# A minibinder against a Flavobacteriaceae DUF1877 protein

The target, a DUF1877 domain-containing protein from Flavobacteriaceae: MNLGIVCELYRLPDFEIEELKKLKIDDAEEYLDEKFAWVDSEYHKQNDTVFSMDKGWGITRFLIQQCDNSPNKILAKLNERFIKSDDVKLINKELELIGIEDLKNTYDQEKLIENHVYHAKYEVNWDYINNWHLKLYKSGFKKASELNNGIAINYN

The starting minibinder, 63 residues long: NSVEYYIEDGILYVTLISSETGEVYNMEYSIEDLIRQFQPESIEALMRRIERIVKYLMRRYLR

Predicted complex (target, then binder):
């Protein structure tokens, strides 16, 4: 069963991202929960707009960010709640450069714990990271980039 | 459907039972992790976050 906080990525057009940014965060999250939550168990059927990272997302995100070689460290925006299409395109380009071996090469559990990375103390499953999280980050940002969409990142 | 949740020893426990299937879902959340992730301004804000999480879980697992 689920063990702790779930992270989900939602693909949305920029005008909706802009409206969400104007709301108090609690109101924006309520909107996203109502719009997307009922389709969560249908992840594979809704792969077009909802990309669920489920658990362990903190480790994967941190490792991806440690592999960021972009001039402006664009992958730091994965910590934001609302990402517009222009940034989505830049993030997608950097994600294309990252493979599972890059993540393995930067992994340091003590560093993750020192940085309070969510679930840093858990045993790492590299097949899960490669075949689920990394694949999903790549496909979700690629799809959003192709459609000139933004991404909202929601936690529950 | 039934939903029960409570906090004990710094852990939020949520139990959902589907009246349709009889399936039981048990989730646990560290209160420390919730505070770190959501940075609530007050105890009241933390409780609102918890209730929102429970509502999300009901929508996800219960029809």

The target site includes an acidic helix (D26, E29, E30, D33), an N-terminal stretch running from M1 through I5 to E8, and a loop around W38. Target W57, Y118 and Y155 supply aromatic surfaces, and N156 ends the chain. The binder faces this site with its third strand and two helices.

All structures and outcomes here are predictions, with no binding measurements behind them. Each round makes replacements in the template, the best design so far, which stays in place unless a variant ranks better.

## Helix 2 and the acidic face

Round 1 combines R52L, K55E and Y56H in binder helix 2, and the variant ranks far worse. In the template, R52 forms salt bridges with target E29 and D33, K55 pairs with target E30, and Y56 hydrogen-bonds to target E8. The variant cannot be placed reliably. Removing positive charge and adding an acid probably suits this face poorly, though the individual effects are inseparable.

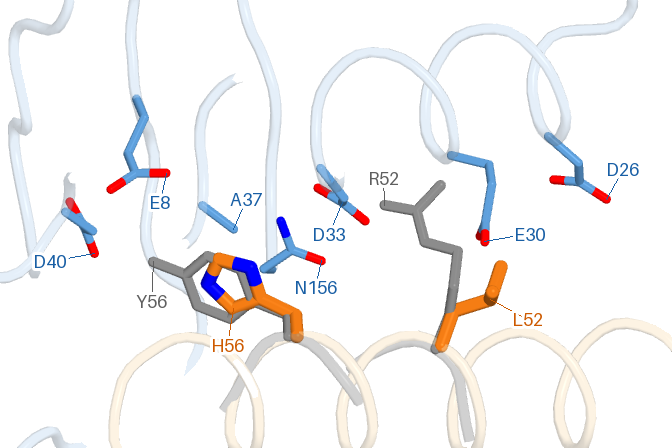
Y56H and R52L overlaid on the template pose near target E8, D33 and N156, with old side chains gray, new ones orange and target residues blue. Throughout, dashed lines are the polar contacts of just the one model drawn; the discussion ignores those that don't recur across predictions.

With R52Y, K55N and R60H in round 2, predicted affinity is again far lower. Tyrosine and asparagine can donate hydrogen bonds but cannot replace the salt bridges of binder R52 and K55. Binder R60 only grazes the target, including E8 and D54. No dependable pose emerges, so lost charge complementarity remains an inference.

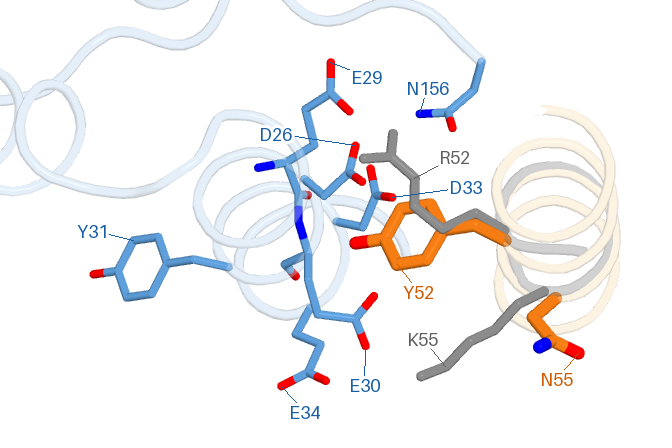
R52Y and K55N overlaid on the template pose beside target E29, E30 and D33.

## The two helices, from target I5 to E29

Round 3 makes a single replacement in helix 1, Q37Y, and comes out ahead in the prediction. Tyrosine lies against target I5, W57 and Y155, as glutamine does, but its broad ring probably fits these largely nonpolar neighbors better. Elsewhere, binder E28 gains a backbone hydrogen bond with target N2, and binder R52 trades its bridge to target D33 for contact with D26. Q37Y joins the template.

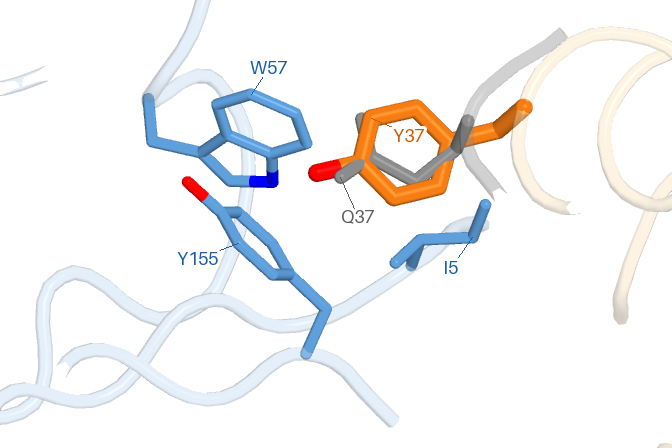
Q37Y among target I5, W57 and Y155.

E28S, L34Q and R49Y, in round 4, are together expected to hurt badly. Template E28 pairs its backbone with target N2 and G4, L34 rests on target I5, and R49 bridges to target D26 and E29. The variant's position is uncertain; a polar amide at a hydrophobic contact and the loss of a cation are both plausible causes.

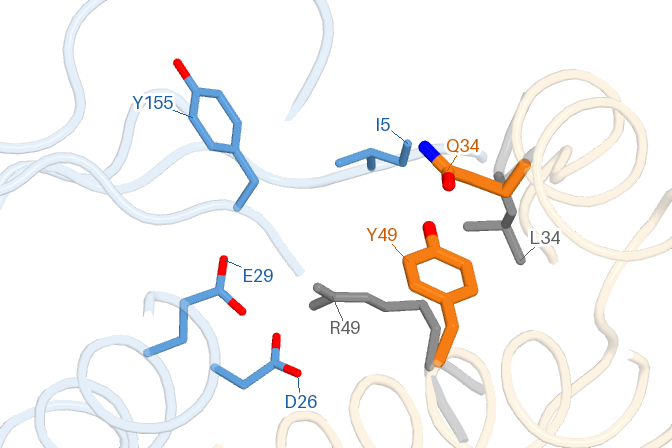
R49Y and L34Q overlaid on the template pose near target I5, D26, E29 and Y155.

Round 5 tries R49M, R52M and Y56R and falls far behind in the prediction. Methionine keeps much of arginine's length but lacks the charge that pairs with target D26 and E29. The new arginine removes the ring lying against target E8, A37 and N156. No convincing pose results, suggesting that charge at binder position 56 cannot offset these losses.

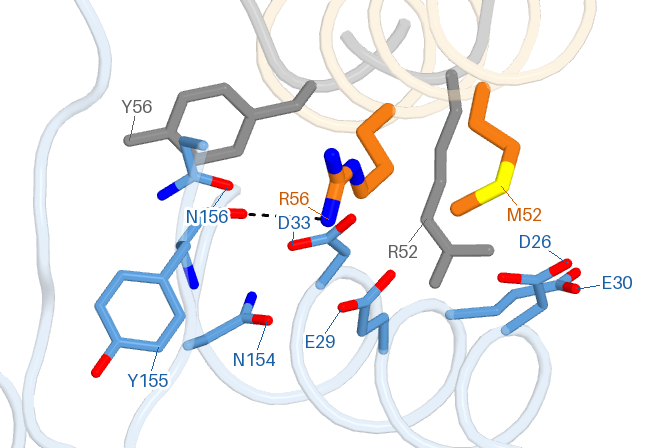
Y56R and R52M with target D26, E29, D33 and N156.

In round 6, E28D, R36E and F38E rank far worse. Template E28 binds through its backbone, R36 hydrogen-bonds to the backbone of target H116, and F38 covers target I5 and Y155. The new contacts cannot be trusted, but extra acids seem ill suited to an acidic site, especially where one replaces a hydrophobic ring.

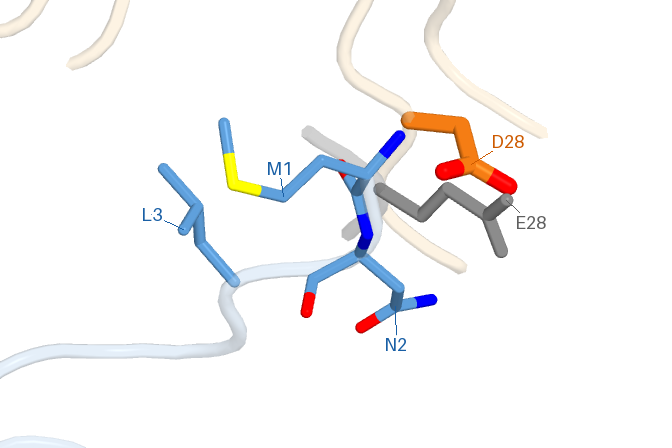
E28D beside target M1, N2 and L3.

## Helix 2 near the target's W38 loop

R59W alone, in round 7, gives a far lower predicted affinity. Arginine forms salt bridges with target E30 and E34. Tryptophan instead lies against target F36, A37, W38 and S41, hydrogen-bonding to S41 and the A37 backbone. Binder K55 also loses its bridge to target E30, although binder R52 regains target D33. In this pose, the new packing apparently fails to repay the lost ion pairs.

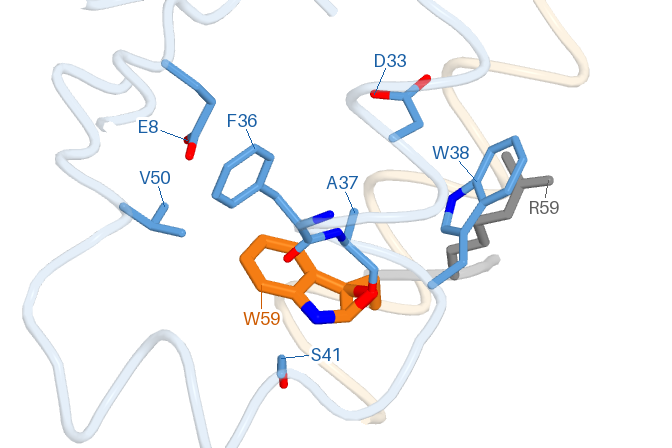
R59W beside target F36, A37, W38 and S41.

Round 8 introduces V54L, which ranks worse. Neither side chain touches the target consistently, yet binder Y56, R59 and R63 lose their packing against target A37, W38 and D40, respectively. The larger residue may act indirectly by changing how helix 2 sits.

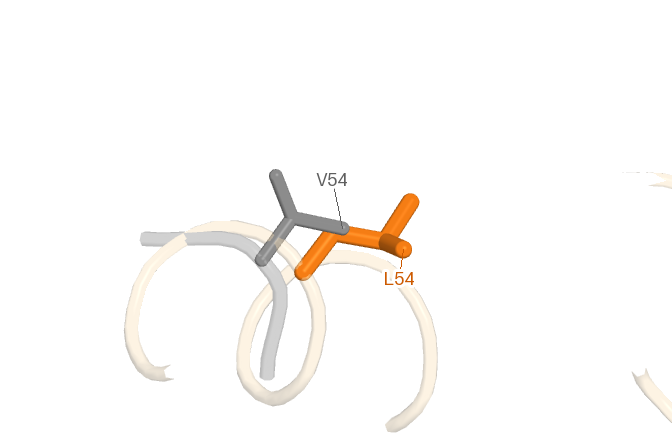
V54L, with no target residue near enough to show.

## Packing around target I5, Y155 and N156

The pair Y37F and F38L comes out behind in the prediction in round 9. Binder F37 keeps target I5 and W57 but exchanges Y155 for Y118, while binder L38 keeps target Y155 and loses I5. The pose moves, and binder E28 loses its backbone pairing. Either the missing hydroxyl or the smaller side chain at 38 could be responsible.

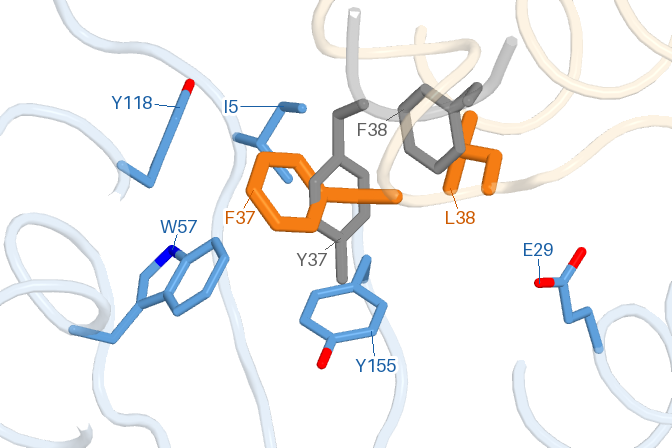
Y37F and F38L among target I5, W57, Y118 and Y155.

Round 10 brings L34M and R36A, and predicted affinity is much lower. Flexible methionine only brushes target I5, where leucine sits firmly, and alanine loses arginine's hydrogen bond to the backbone of target H116. Both changes may loosen helix 1 from the site.

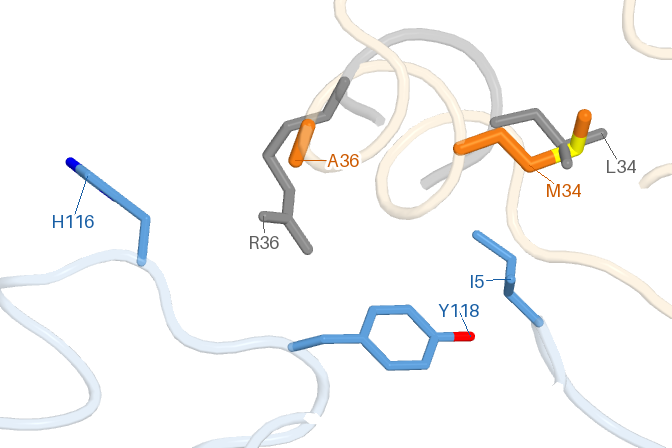
L34M and R36A with target I5, H116 and Y118.

In round 11, E41D, I53L and Y61V rank better. Binder loop position 41 has no lasting contact in either form, position 53 stays against target N156, and position 61 moves its glancing contact from target V39 to L3. These local changes explain little, but the whole pose shifts. Binder Y37 gains a backbone hydrogen bond to target R81, and binder R49 bonds to target N156 and the Y155 backbone. Those gains may outweigh the loss of binder E28's backbone pairing and of binder Y29's contact with target N156. All three replacements enter the template, with none individually credited.

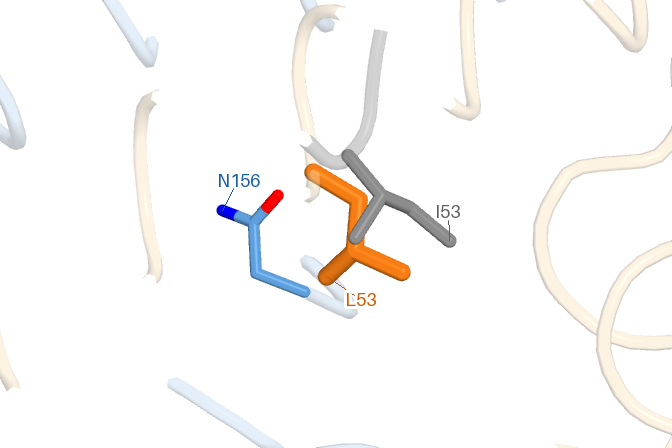
I53L next to target N156.

## Strand 3, the helices and the target's N-terminus

Y29F, the replacement in round 12, is expected to hurt. Either ring on strand 3 lies against target G4 and I5, so the local contacts do not explain the preference for a hydroxyl. Farther away, binder R52 loses a salt bridge to target D26, which may reflect a small adjustment across the interface.

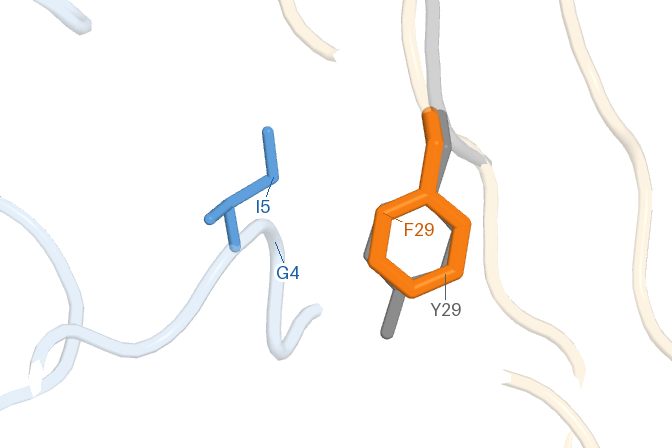
Y29F beside target G4 and I5.

Round 13 combines E28L, R52N and Y56A and ranks far worse. Template R52 bridges to target D26, E29 and D33, and template Y56 engages target E8 and N156. Their shorter successors hold no stable contact. Binder position 28 also loses its backbone hydrogen bond to target N2. Lost charge, reach and aromatic surface could all contribute.

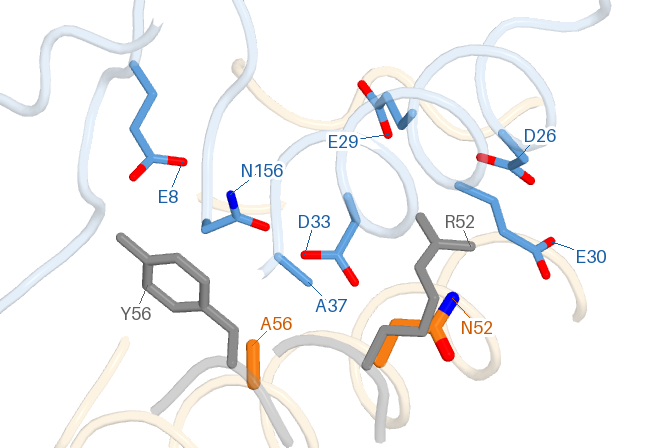
R52N and Y56A with target E8, D26, E29, D33 and N156.

Predicted affinity is far lower with L34N in round 14. Leucine on helix 1 makes a hydrophobic contact with target I5, whereas the asparagine variant finds no reliable pose. Because this replacement stands alone, it points directly to a need for nonpolar surface here.

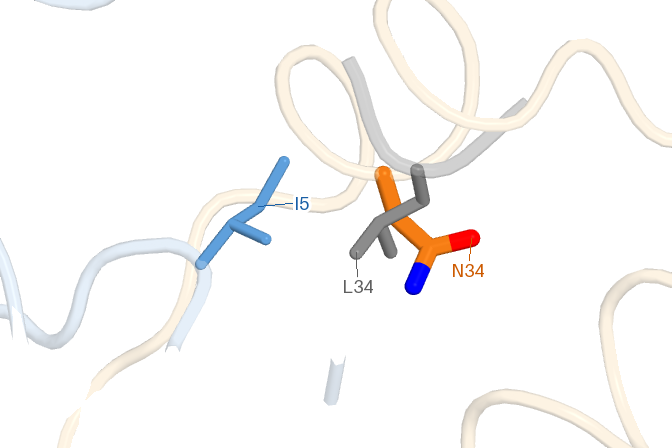
L34N and target I5.

Round 15 tries L34F, which comes out behind in the prediction. Although larger and still hydrophobic, phenylalanine only skims target I5. Binder F38 picks up contact with that residue, while binder Y56 loses its hydrogen bond to target E8. Shape therefore seems to matter at position 34 along with hydrophobicity.

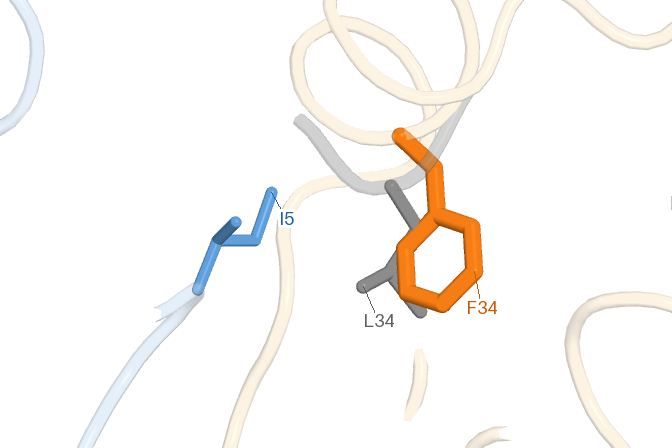
L34F and target I5.

M27F, E28T and Y29F alter strand 3 in round 16, and the variant ranks worse. Binder F27 adds target M1 to methionine's contact with L3, but binder T28 loses the hydrogen bond to target N2. Binder F29 remains on target G4 and I5. Since Y29F is unfavorable alone, the other two replacements cannot be judged separately.

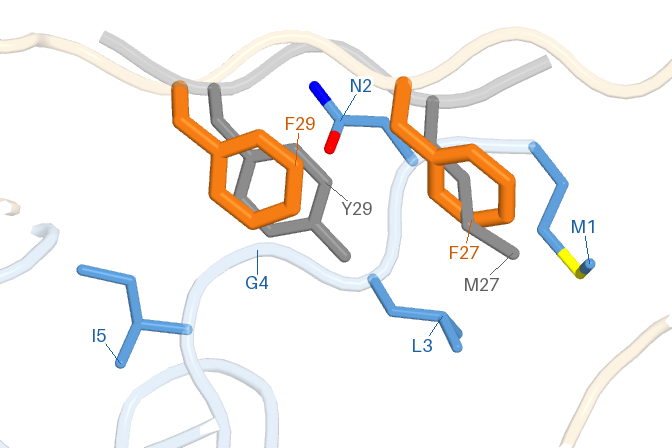
Y29F and M27F along target M1 through I5.

In round 17, L34V with F38W lowers predicted affinity. The shorter valine scarcely reaches target I5. Tryptophan hydrogen-bonds to the backbone of target Y155 but gives up phenylalanine's packing against Y155 and N156. The new bond apparently does not make up for the looser fit.

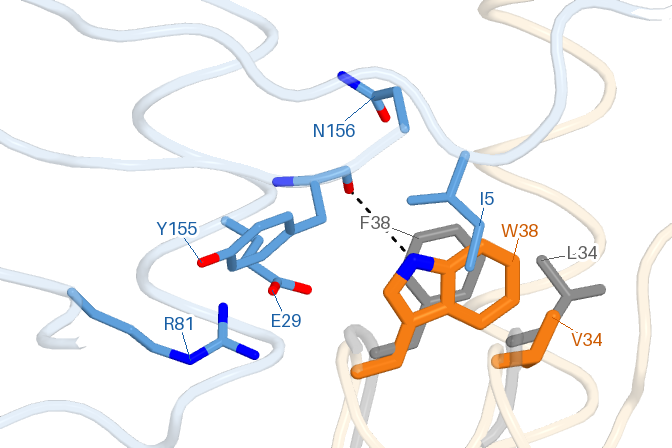
F38W and L34V near target I5, R81, Y155 and N156.

## Helix 2 and the margins of the interface

Round 18 pairs V54L with R59W, and predicted affinity is higher. Binder L54 still makes no persistent contact. Template R59 now only leans on target W38, while tryptophan spreads across W38, V39 and D40. Binder M27 gains target M1, and binder Y56 loses its hydrogen bond to target E8. Both replacements are carried forward.

Each ranks worse alone on the earlier template, R59W by a wide margin. In the shifted pose, however, R59 has no salt bridges to surrender, which may make added packing a net gain. Cooperation between the two replacements is also possible.

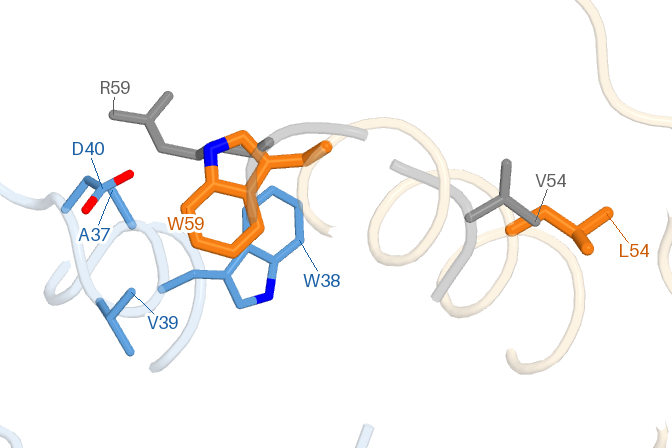
R59W and V54L with target A37, W38, V39 and D40.

D9N, I43E and L46F leave the ranking about the same in round 19. Binder position 9 lies in a loop and the others in helix 2, and none engages the target steadily before or after. Binder M27 loses contact with target M1 at no evident net cost. The template is retained.

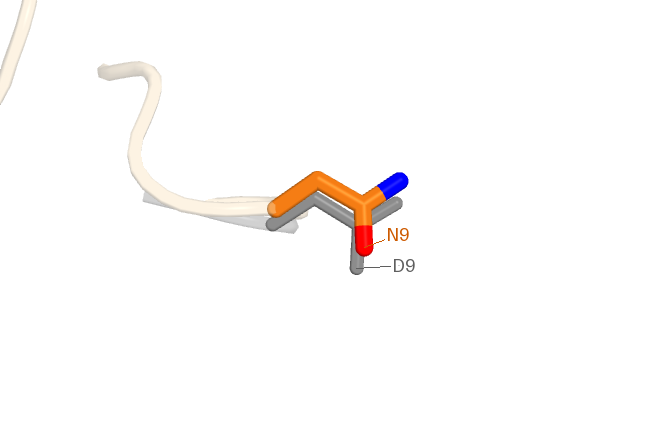
D9N, with no target residue near enough to show.

## What the target wants from a binder

The best design is the template from round 18. It carries Q37Y, E41D, I53L, V54L, R59W and Y61V, ranks far better than the start, and has a confidently modelled interface.

Its sequence: NSVEYYIEDGILYVTLISSETGEVYNMEYSIEDLIRYFQPDSIEALMRRIERLLKYLMWRVLR

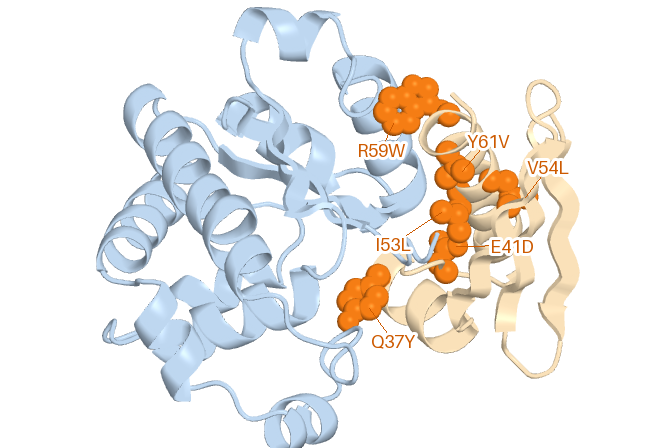
The final complex, with the target pale blue, the binder pale orange and side chains that differ from the start as orange spheres.

The predictions favor long, positively charged side chains facing the acidic helix: binder R48, R49 and R52 between them pair with target D26, E29 and D33. Farther along helix 2, binder Y56 lies against target V6, W38 and N156, and binder R60 pairs with target D54. Tryptophan at binder position 59 covers the target's W38 loop, but is favored only in the later pose and alongside L54.

Around target I5, the predictions favor closely fitted nonpolar and aromatic surfaces. Binder position 34 does best with leucine, and positions 29 and 37 with tyrosine, each supported by single replacements. Binder F38 meets target Y155 and N156, though its alternatives appear only in combinations.

The predictions argue against stripping cations from the face opposite the acidic helix, adding acids at the contact surface, making position 34 polar or changing its shape, and removing the ring at 56. Much of that evidence comes from grouped replacements, and a preference seen in one pose deserves a fresh test when the pose moves.